The target is a nuclear transport factor 2 family protein from Gammaproteobacteria.

Target sequence: MMPAIVLATTLAWLAPAVADDVPNDVPATPSAEAIVDLLEDFLANVDEAATHDRFWAEDLVYTSSDGTRRGKAEIMAGFDEPAADEPGPEVTYSGRDIRIREYGNTATVAFRLVANVAARGDAPARELAYFNTGTFVQRDGQWQVVAWQATRIPGSD

Starting minibinder sequence: MSEDEEKIDRAIESLYRWFKRNFGYMLGLSEERFFEVMEMAQDGKSVEEISEEFNLSPDEVEFLIALFENALEMRKKS

Predicted structure:
Amino acid sequence: MMPAIVLATTLAWLAPAVADDVPNDVPATPSAEAIVDLLEDFLANVDEAATHDRFWAEDLVYTSSDGTRRGKAEIMAGFDEPAADEPGPEVTYSGRDIRIREYGNTATVAFRLVANVAARGDAPARELAYFNTGTFVQRDGQWQVVAWQATRIPGSD
Amino acid sequence: MSEDEEKIDRAIESLYRWFKRNFGYMLGLSEERFFEVMEMAQDGKSVEEISEEFNLSPDEVEFLIALFENALEMRKKS
Repeated sequence: MMPAIVLATTLAWLAPAVADDVPNDVPATPSAEAIVDLLEDFLANVDEAATHDRFWAEDLVYTSSDGTRRGKAEIMAGFDEPAADEPGPEVTYSGRDIRIREYGNTATVAFRLVANVAARGDAPARELAYFNTGTFVQRDGQWQVVAWQATRIPGSD
Repeated sequence: MSEDEEKIDRAIESLYRWFKRNFGYMLGLSEERFFEVMEMAQDGKSVEEISEEFNLSPDEVEFLIALFENALEMRKKS
């Protein structure tokens, strides 16, 4: 009995659906719940200096999608600069496909960061998305990020 | 430097301050690369040329170009 037809159908089904429909993989633990709450609060309040001060550890290594590295001090310095003369478009952030793994006082968090950019003038609304991986450490009862990597999602052309 | 060039430079500088606060620590684009992208856009380079030069997705490049063009239109009208 030769199942060749079934194999071809299975491959076509898997390719288009996996990236958008992956469920969260978050342990039902107090630590994982605290980390999700922290991440969601960060994404909702990214324009506030206090949000960044709470989220990033003093020993943070942040690697951006273009390969540039920054520490917490460099991130915080951006909030000391004057605001732009004119506001940009509205942007809302969310995290999807959240996966958490715990290792005592350390956890890794992987998720799809989604930035929804509102239409403005002749520019249409658009979505930008990145795979993000972070390492969280609990110190003095609080979780903070010590390592962060943003990576472009393949095939988003 | 001409008045037009000064106006364009101020527009890019202002746009970078907005980008840094709203995108620079989340979406990741260094100050140097941001300004270089805007310079290539001013020179009329295509989305594909800019995407390949800076290893940015076409969607990222289109977003950055749209920000730049909108900022220039607003300043020309003011």

All structures and binding outcomes here are computed predictions, with no affinity measurements behind them.

## Mutant 1: N22K

The replacement N22K, in helix 1 of the binder, is predicted to be advantageous over the starting design. The original asparagine meets the target through a backbone hydrogen bond to Y93. Lysine keeps that bond, and its longer, positively charged side chain also lies against target D47 and forms a salt bridge with it. The benefit probably comes from putting the side chain to use while leaving the backbone interaction intact. This mutant becomes the working design.

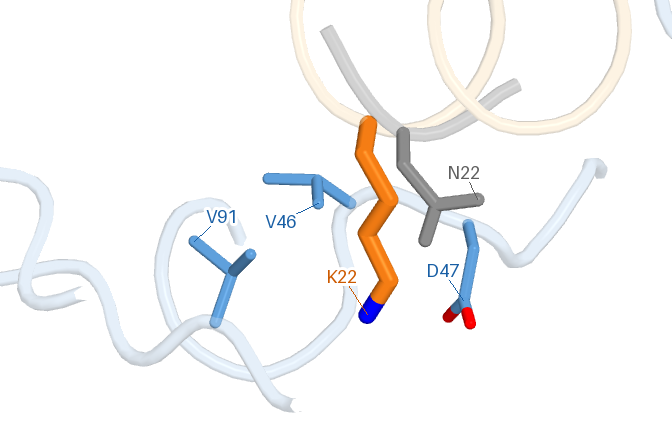
N22K is shown near target V46, D47 and V91, with the old side chain in gray, the new one in orange and the target's residues in blue. Here and below, any dashes link polar atoms that lie close in one sampled model; the text follows the consensus of the predictions, so the two can differ.

## Mutant 2: F23Y

F23Y, at the next position in helix 1, gives a poorer predicted binder than the working design. Phenylalanine sits against a nonpolar patch made of target V91, A115 and L128. Tyrosine still reaches V91 and L128 but loses A115. Elsewhere, binder M74 picks up target E86, while the backbone hydrogen bonds from binder M26 to target S65 and from binder N55 to target R152 disappear.

The added hydroxyl finds no hydrogen-bond partner on the target, and it may be awkward to accommodate among these hydrocarbon side chains. F23 stays.

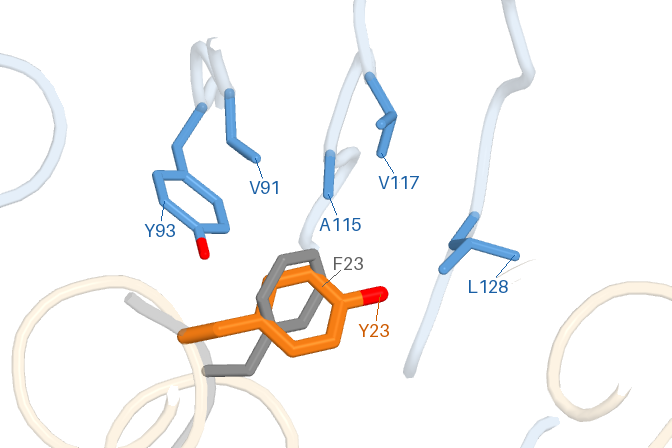
Binder F23Y is shown with target V91, Y93, A115, V117 and L128.

## Mutant 3: E60D

In helix 4, E60D is predicted to destabilize the complex. Glutamate hydrogen-bonds to target Y130, rests against both Y130 and R152, and makes a salt bridge with the arginine. Aspartate retains only the bond to Y130, and a new backbone hydrogen bond between binder S30 and target D66 does not make up the difference. Both acids carry the same charge, so the likely problem is reach, since aspartate is shorter by a methylene group. The working design keeps E60.

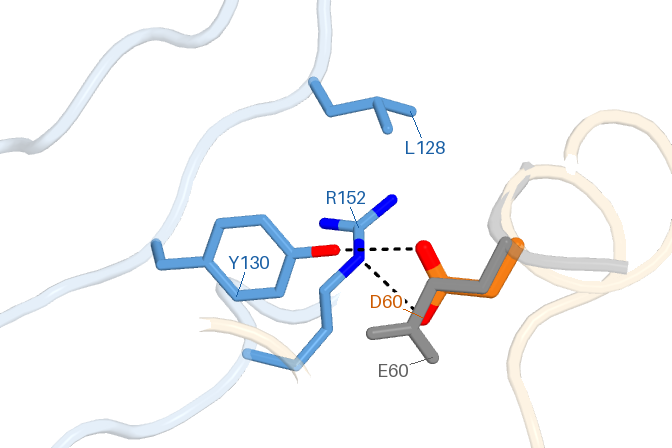
Target L128, Y130 and R152 are drawn around the binder's E60D replacement.

## Mutant 4: L56Q

L56Q, in the binder loop leading into helix 4, is a predicted loss. Leucine and glutamine each only graze target R152, so the direct contacts do not explain the result. Other parts of the interface shift in both directions: binder M26 gains contact with target F42 but loses its backbone bond to target S65, and binder Y25 no longer leans on target Y62. Leucine might help support the binder's own loop, although that is conjecture. L56 is retained.

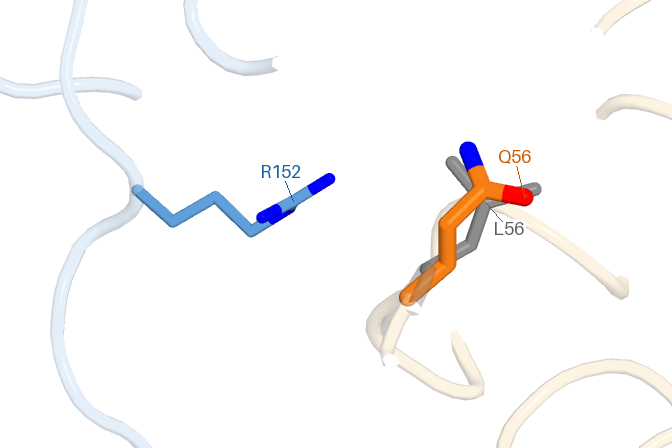
The binder's L56Q replacement appears beside target R152.

## Mutant 5: W18T

Back in helix 1, W18T is predicted to be damaging. The broad tryptophan ring covers target P87, G88, P89 and V91, where a loop runs into a strand. Threonine gives up all of these and instead touches target A84, hydrogen-bonding to its backbone. Binder S14 and R17 also lose their hydrogen bonds to the target backbone at D85 and P82, respectively.

It appears that a small polar side chain, even with a hydrogen bond of its own, cannot stand in for the surface that tryptophan buries along this proline-rich stretch. W18 remains.

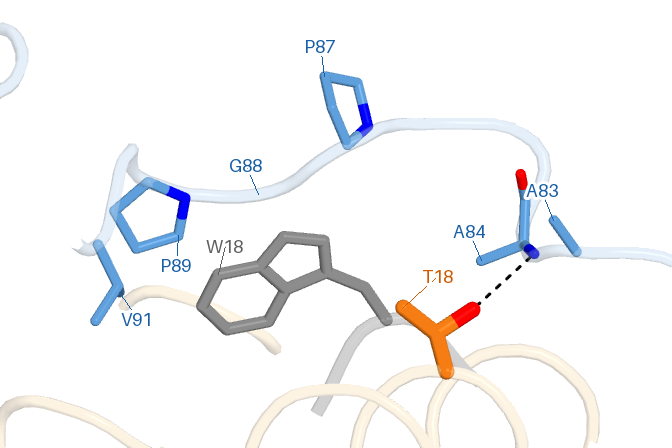
W18T on the binder is shown alongside target A83, A84, P87, G88, P89 and V91.

## Mutant 6: Y25L

The helix 1 replacement Y25L is predicted to be tolerated, with about the same outcome as the working design. Tyrosine contacts target H52 and Y62, and its backbone hydrogen-bonds to Y62. Leucine preserves both interactions with Y62 and trades H52 for target I75. Binder M26 loses a backbone bond to target Y62, and binder R75 loses its salt bridge to target D85, without an evident net cost.

This suggests that the phenol ring offers little here that a medium-sized aliphatic group cannot supply. The replacement is not carried forward.

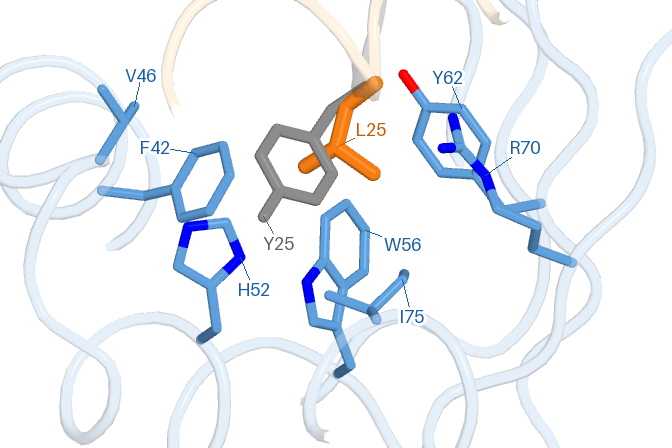
Binder Y25L is drawn among target F42, V46, H52, W56, Y62, R70 and I75.

## Mutant 7: Y25W

At the same position, Y25W brings a large predicted gain. Where tyrosine touches target H52 and Y62, tryptophan also reaches F42, L43, V46, W56, Y93 and L113. Its backbone keeps the hydrogen bond to target Y62 and adds another to R70. Nearby, binder K20 meets target G78 and binder R21 bonds to the backbone of target D47, although binder R17 lets go of target P82.

The residues around the indole form a largely aromatic and aliphatic pocket. Since leucine and tyrosine fare about equally, the likeliest reading is that both leave space which the larger fused ring fills. Y25W joins N22K in the working design.

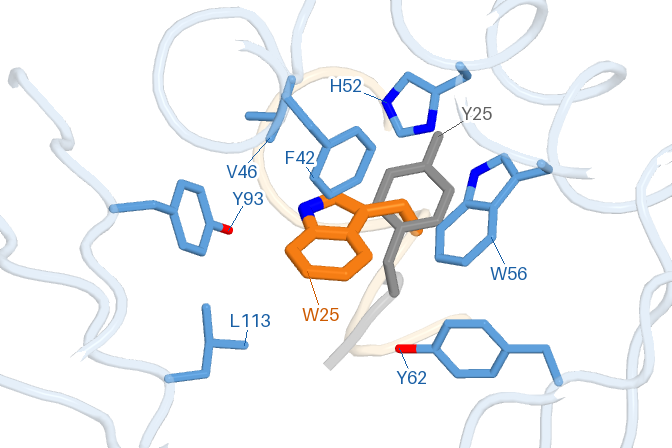
Binder Y25W is drawn among target F42, V46, H52, W56, Y62, Y93 and L113.

## Mutant 8: E73Q

E73Q, toward the end of helix 4, leaves predicted binding essentially unchanged. Glutamate lies against target G121 and D122 and hydrogen-bonds to the D122 backbone, which brings the negative side chains close together. Glutamine removes that repulsion and makes a hydrogen bond to D122, but loses the close packing. These effects may cancel, or the repulsion may be weak to begin with if water screens it. E73 stays in place.

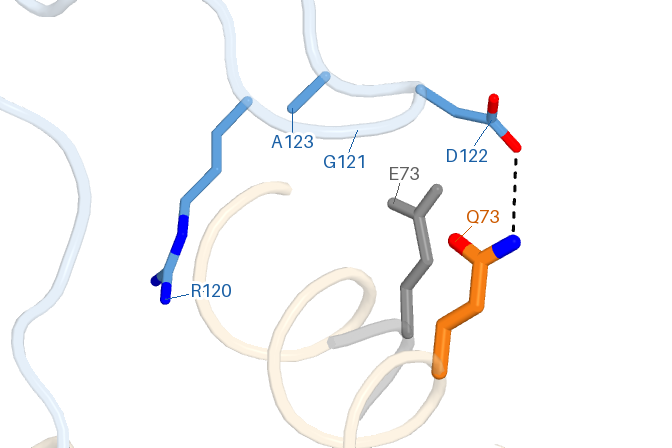
Target R120, G121, D122 and A123 are shown with the binder's E73Q replacement.

## Mutant 9: N70S

A turn earlier in helix 4, N70S is predicted to be harmless, though no improvement. Asparagine hydrogen-bonds to both the backbone and the side chain of target R120 and nestles against R120 and A123. The shorter serine makes only glancing contact with R120. The lost contacts would suggest a penalty, so they do not account for the outcome. Possibly these hydrogen bonds are worth little more than the bonds to water that would replace them. The working design retains N70.

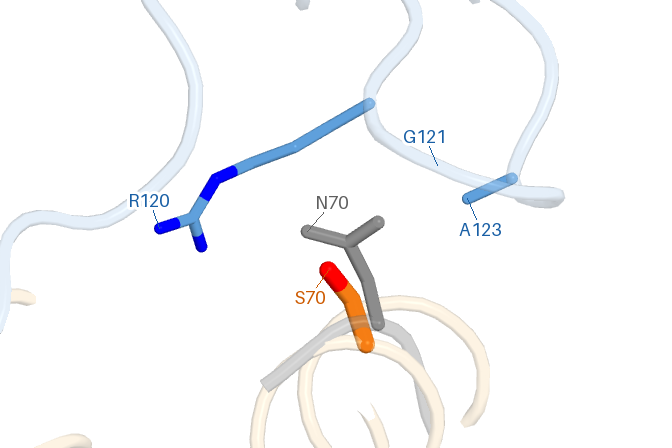
N70S on the binder is pictured near target R120, G121 and A123.

## Mutant 10: M74R

M74R, also in helix 4, is predicted to be neutral. Methionine rests against target R120. Arginine keeps that contact and adds a salt bridge to target E86, but it also places a positive charge next to R120. Binder N70 loses its packing and side-chain hydrogen bond with that same target arginine, and binder R21 loses its bond to the backbone of target D47. The new attraction is plausibly offset by the repulsion and the disturbed contacts, and M74 is kept.

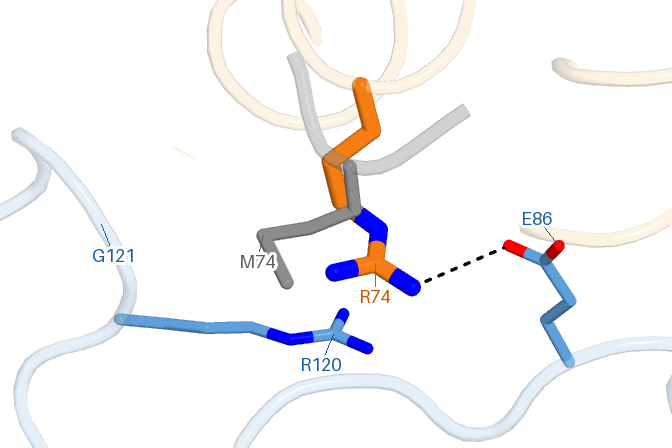
Binder M74R is shown with target E86, R120 and G121.

## Mutant 11: L67G

In the middle of helix 4, L67G is predicted to be harmful. Leucine makes a nonpolar contact with target P89, whereas glycine has no lasting contact with the target. Binder N70 also loses its hydrogen bonds to target R120. New interactions appear, including a salt bridge between binder K22 and target E90, but they do not compensate.

Because N70S sheds the R120 bonds at no clear cost, the more probable causes are the missing leucine side chain and glycine's tendency to weaken a helix. This mutant cannot separate those effects. L67 stays.

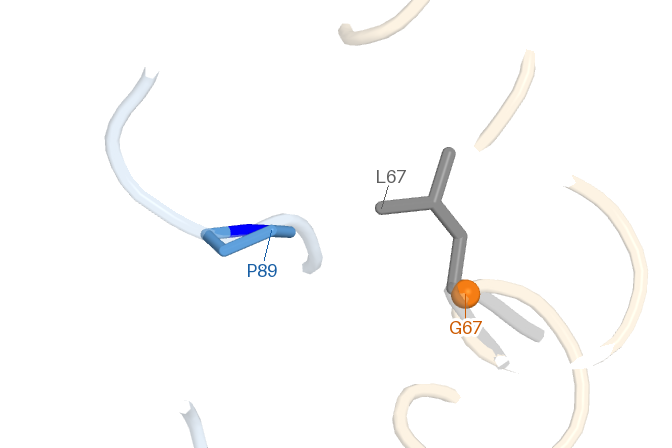
The binder's L67G replacement is drawn next to target P89.

## Mutant 12: S57N

S57N, in the loop before helix 4, yields neither a predicted gain nor a predicted loss. Serine only brushes target R152, while asparagine settles against it. Binder K22 and A66 gain contacts with target V91 and R126, respectively, and binder R75 pairs with target E86. On the other side of the balance, binder W25 loses its contact with target L43 and its backbone bond to target Y62. The interface seems to exchange interactions of similar worth, and the replacement is not adopted.

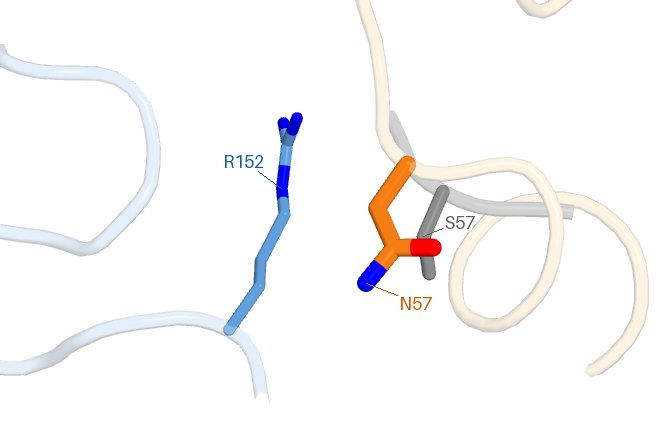
Target R152 is shown beside S57N on the binder.

## Mutant 13: K77E

Near the binder's C terminus, K77E is predicted to stabilize the complex. Lysine at this end of helix 4 has no persistent partner on the target. Glutamate lies against target R120 and forms a salt bridge with it, so the charge reversal probably helps by offering an acid to a nearby arginine.

Wider adjustments may contribute as well. Binder L15, S57 and E60 gain contacts with target P89, R152 and L128, respectively, while binder W18 loses target P87 and binder N70 loses its bond to the target backbone at R120. K77E is carried forward with N22K and Y25W.

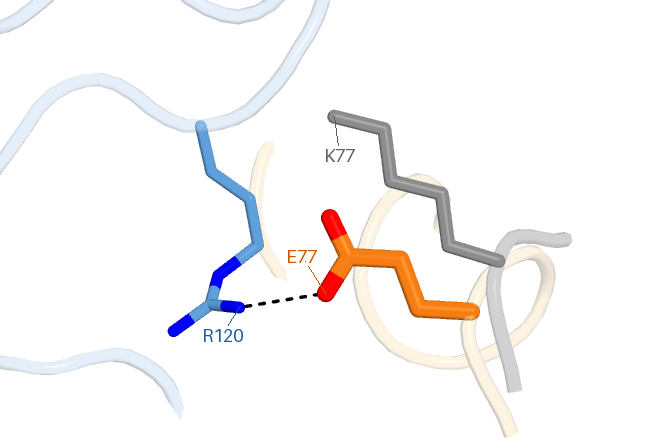
K77E is shown with target R120, with the old binder superimposed on the new pose.

## Mutant 14: R21H

With R21H in helix 1, the design is a poorer predicted binder. Arginine lies along target F79 and hydrogen-bonds to the backbone of target D47. Histidine keeps F79, adds target A83 and bonds to the target backbone at E81 instead. Several changes that accompany K77E reverse, including the contacts of binder L15 with target P89 and binder E60 with target L128, and binder F63 loses target A115.

The shorter, mostly neutral histidine may be unable to span F79 and D47. However, the D47 bond also disappears with M74R and S57N at no net cost, so its loss alone is an incomplete explanation. R21 is retained.

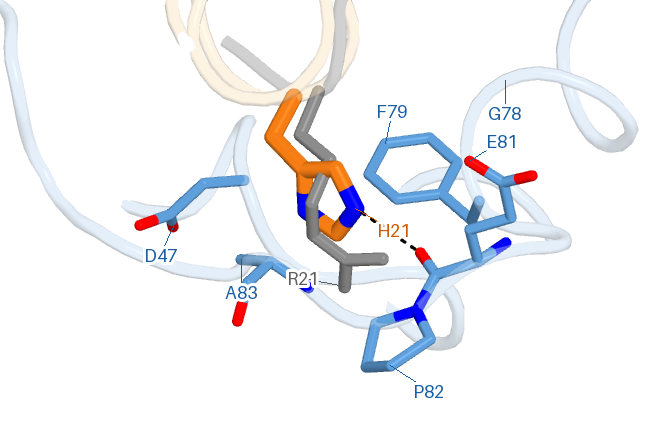
Binder R21H appears with target D47, G78, F79, E81, P82 and A83.

## Mutant 15: A66V

The helix 4 replacement A66V makes no appreciable difference to predicted binding. Alanine touches target R126, and valine extends that contact to target P124. There seems to be room for the extra bulk, but the added surface may be too small to matter, or may be offset by valine's lower preference for helices. The working design keeps A66.

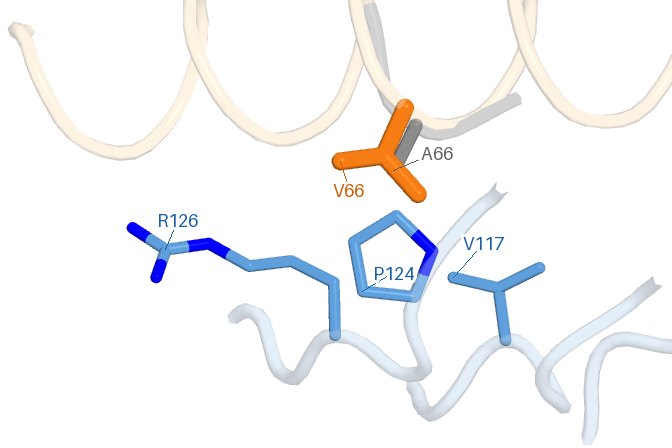
A66V on the binder is drawn with target V117, P124 and R126.

## Mutant 16: V37I

V37I, in helix 2, is predicted to be tolerated, with no clear change either way. Neither valine nor isoleucine makes sustained contact with the target. Both are branched and nonpolar, and the outcome is consistent with a conservative replacement away from the interface. V37 stays.

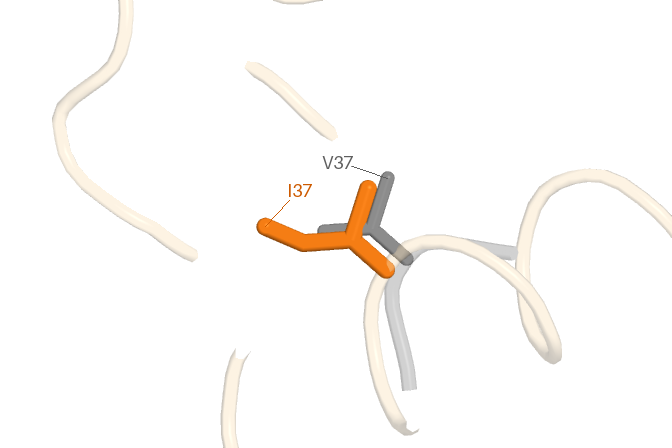
Binder V37I is shown with no target residue near enough to be drawn.

## The resulting design

The best design overall is mutant 13, which carries N22K, Y25W and K77E. It is a far better predicted binder than the starting design, and its interface is modelled with confidence.

Final sequence: MSEDEEKIDRAIESLYRWFKRKFGWMLGLSEERFFEVMEMAQDGKSVEEISEEFNLSPDEVEFLIALFENALEMRKES

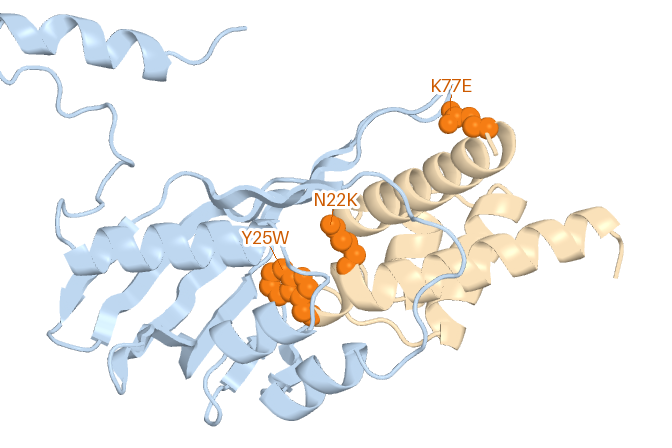
The whole final complex is shown with the target in pale blue, the binder in pale orange and the side chains that differ from the start as orange spheres.

## What the predictions favor

Binder helices 1 and 4 carry most of the interface. The strongest preference is for tryptophan at binder position 25, in the pocket lined by target F42, V46, H52, W56, Y62, Y93 and L113. The predictions also favor substantial nonpolar side chains elsewhere on the binder: W18 over target G88, P89 and V91, F23 against target V91 and A115, and L67 against target P89. Binder M26 and F63 add further packing in the model, but neither is tested by a replacement.

Charged side chains appear to need both the appropriate sign and enough length. Glutamate is favored at binder positions 60 and 77, opposite target R152 and R120, and arginine is favored over histidine at binder position 21. Lysine is favored over asparagine at position 22, although its early salt bridge to target D47 is absent from the final model, where it lies against target V46, V91 and Y93.

The predictions argue against shrinking binder W18 to threonine or L67 to glycine, adding a hydroxyl to F23, shortening E60, or exchanging L56 for glutamine. Binder positions 37, 57, 66, 70, 73 and 74 accept the replacements tried without benefit, even when a contact is added or a repulsion removed. Overall, the predictions favor a binder that fills the aromatic pocket, keeps the neighboring nonpolar surfaces covered, and places long acidic side chains within reach of target R120 and R152.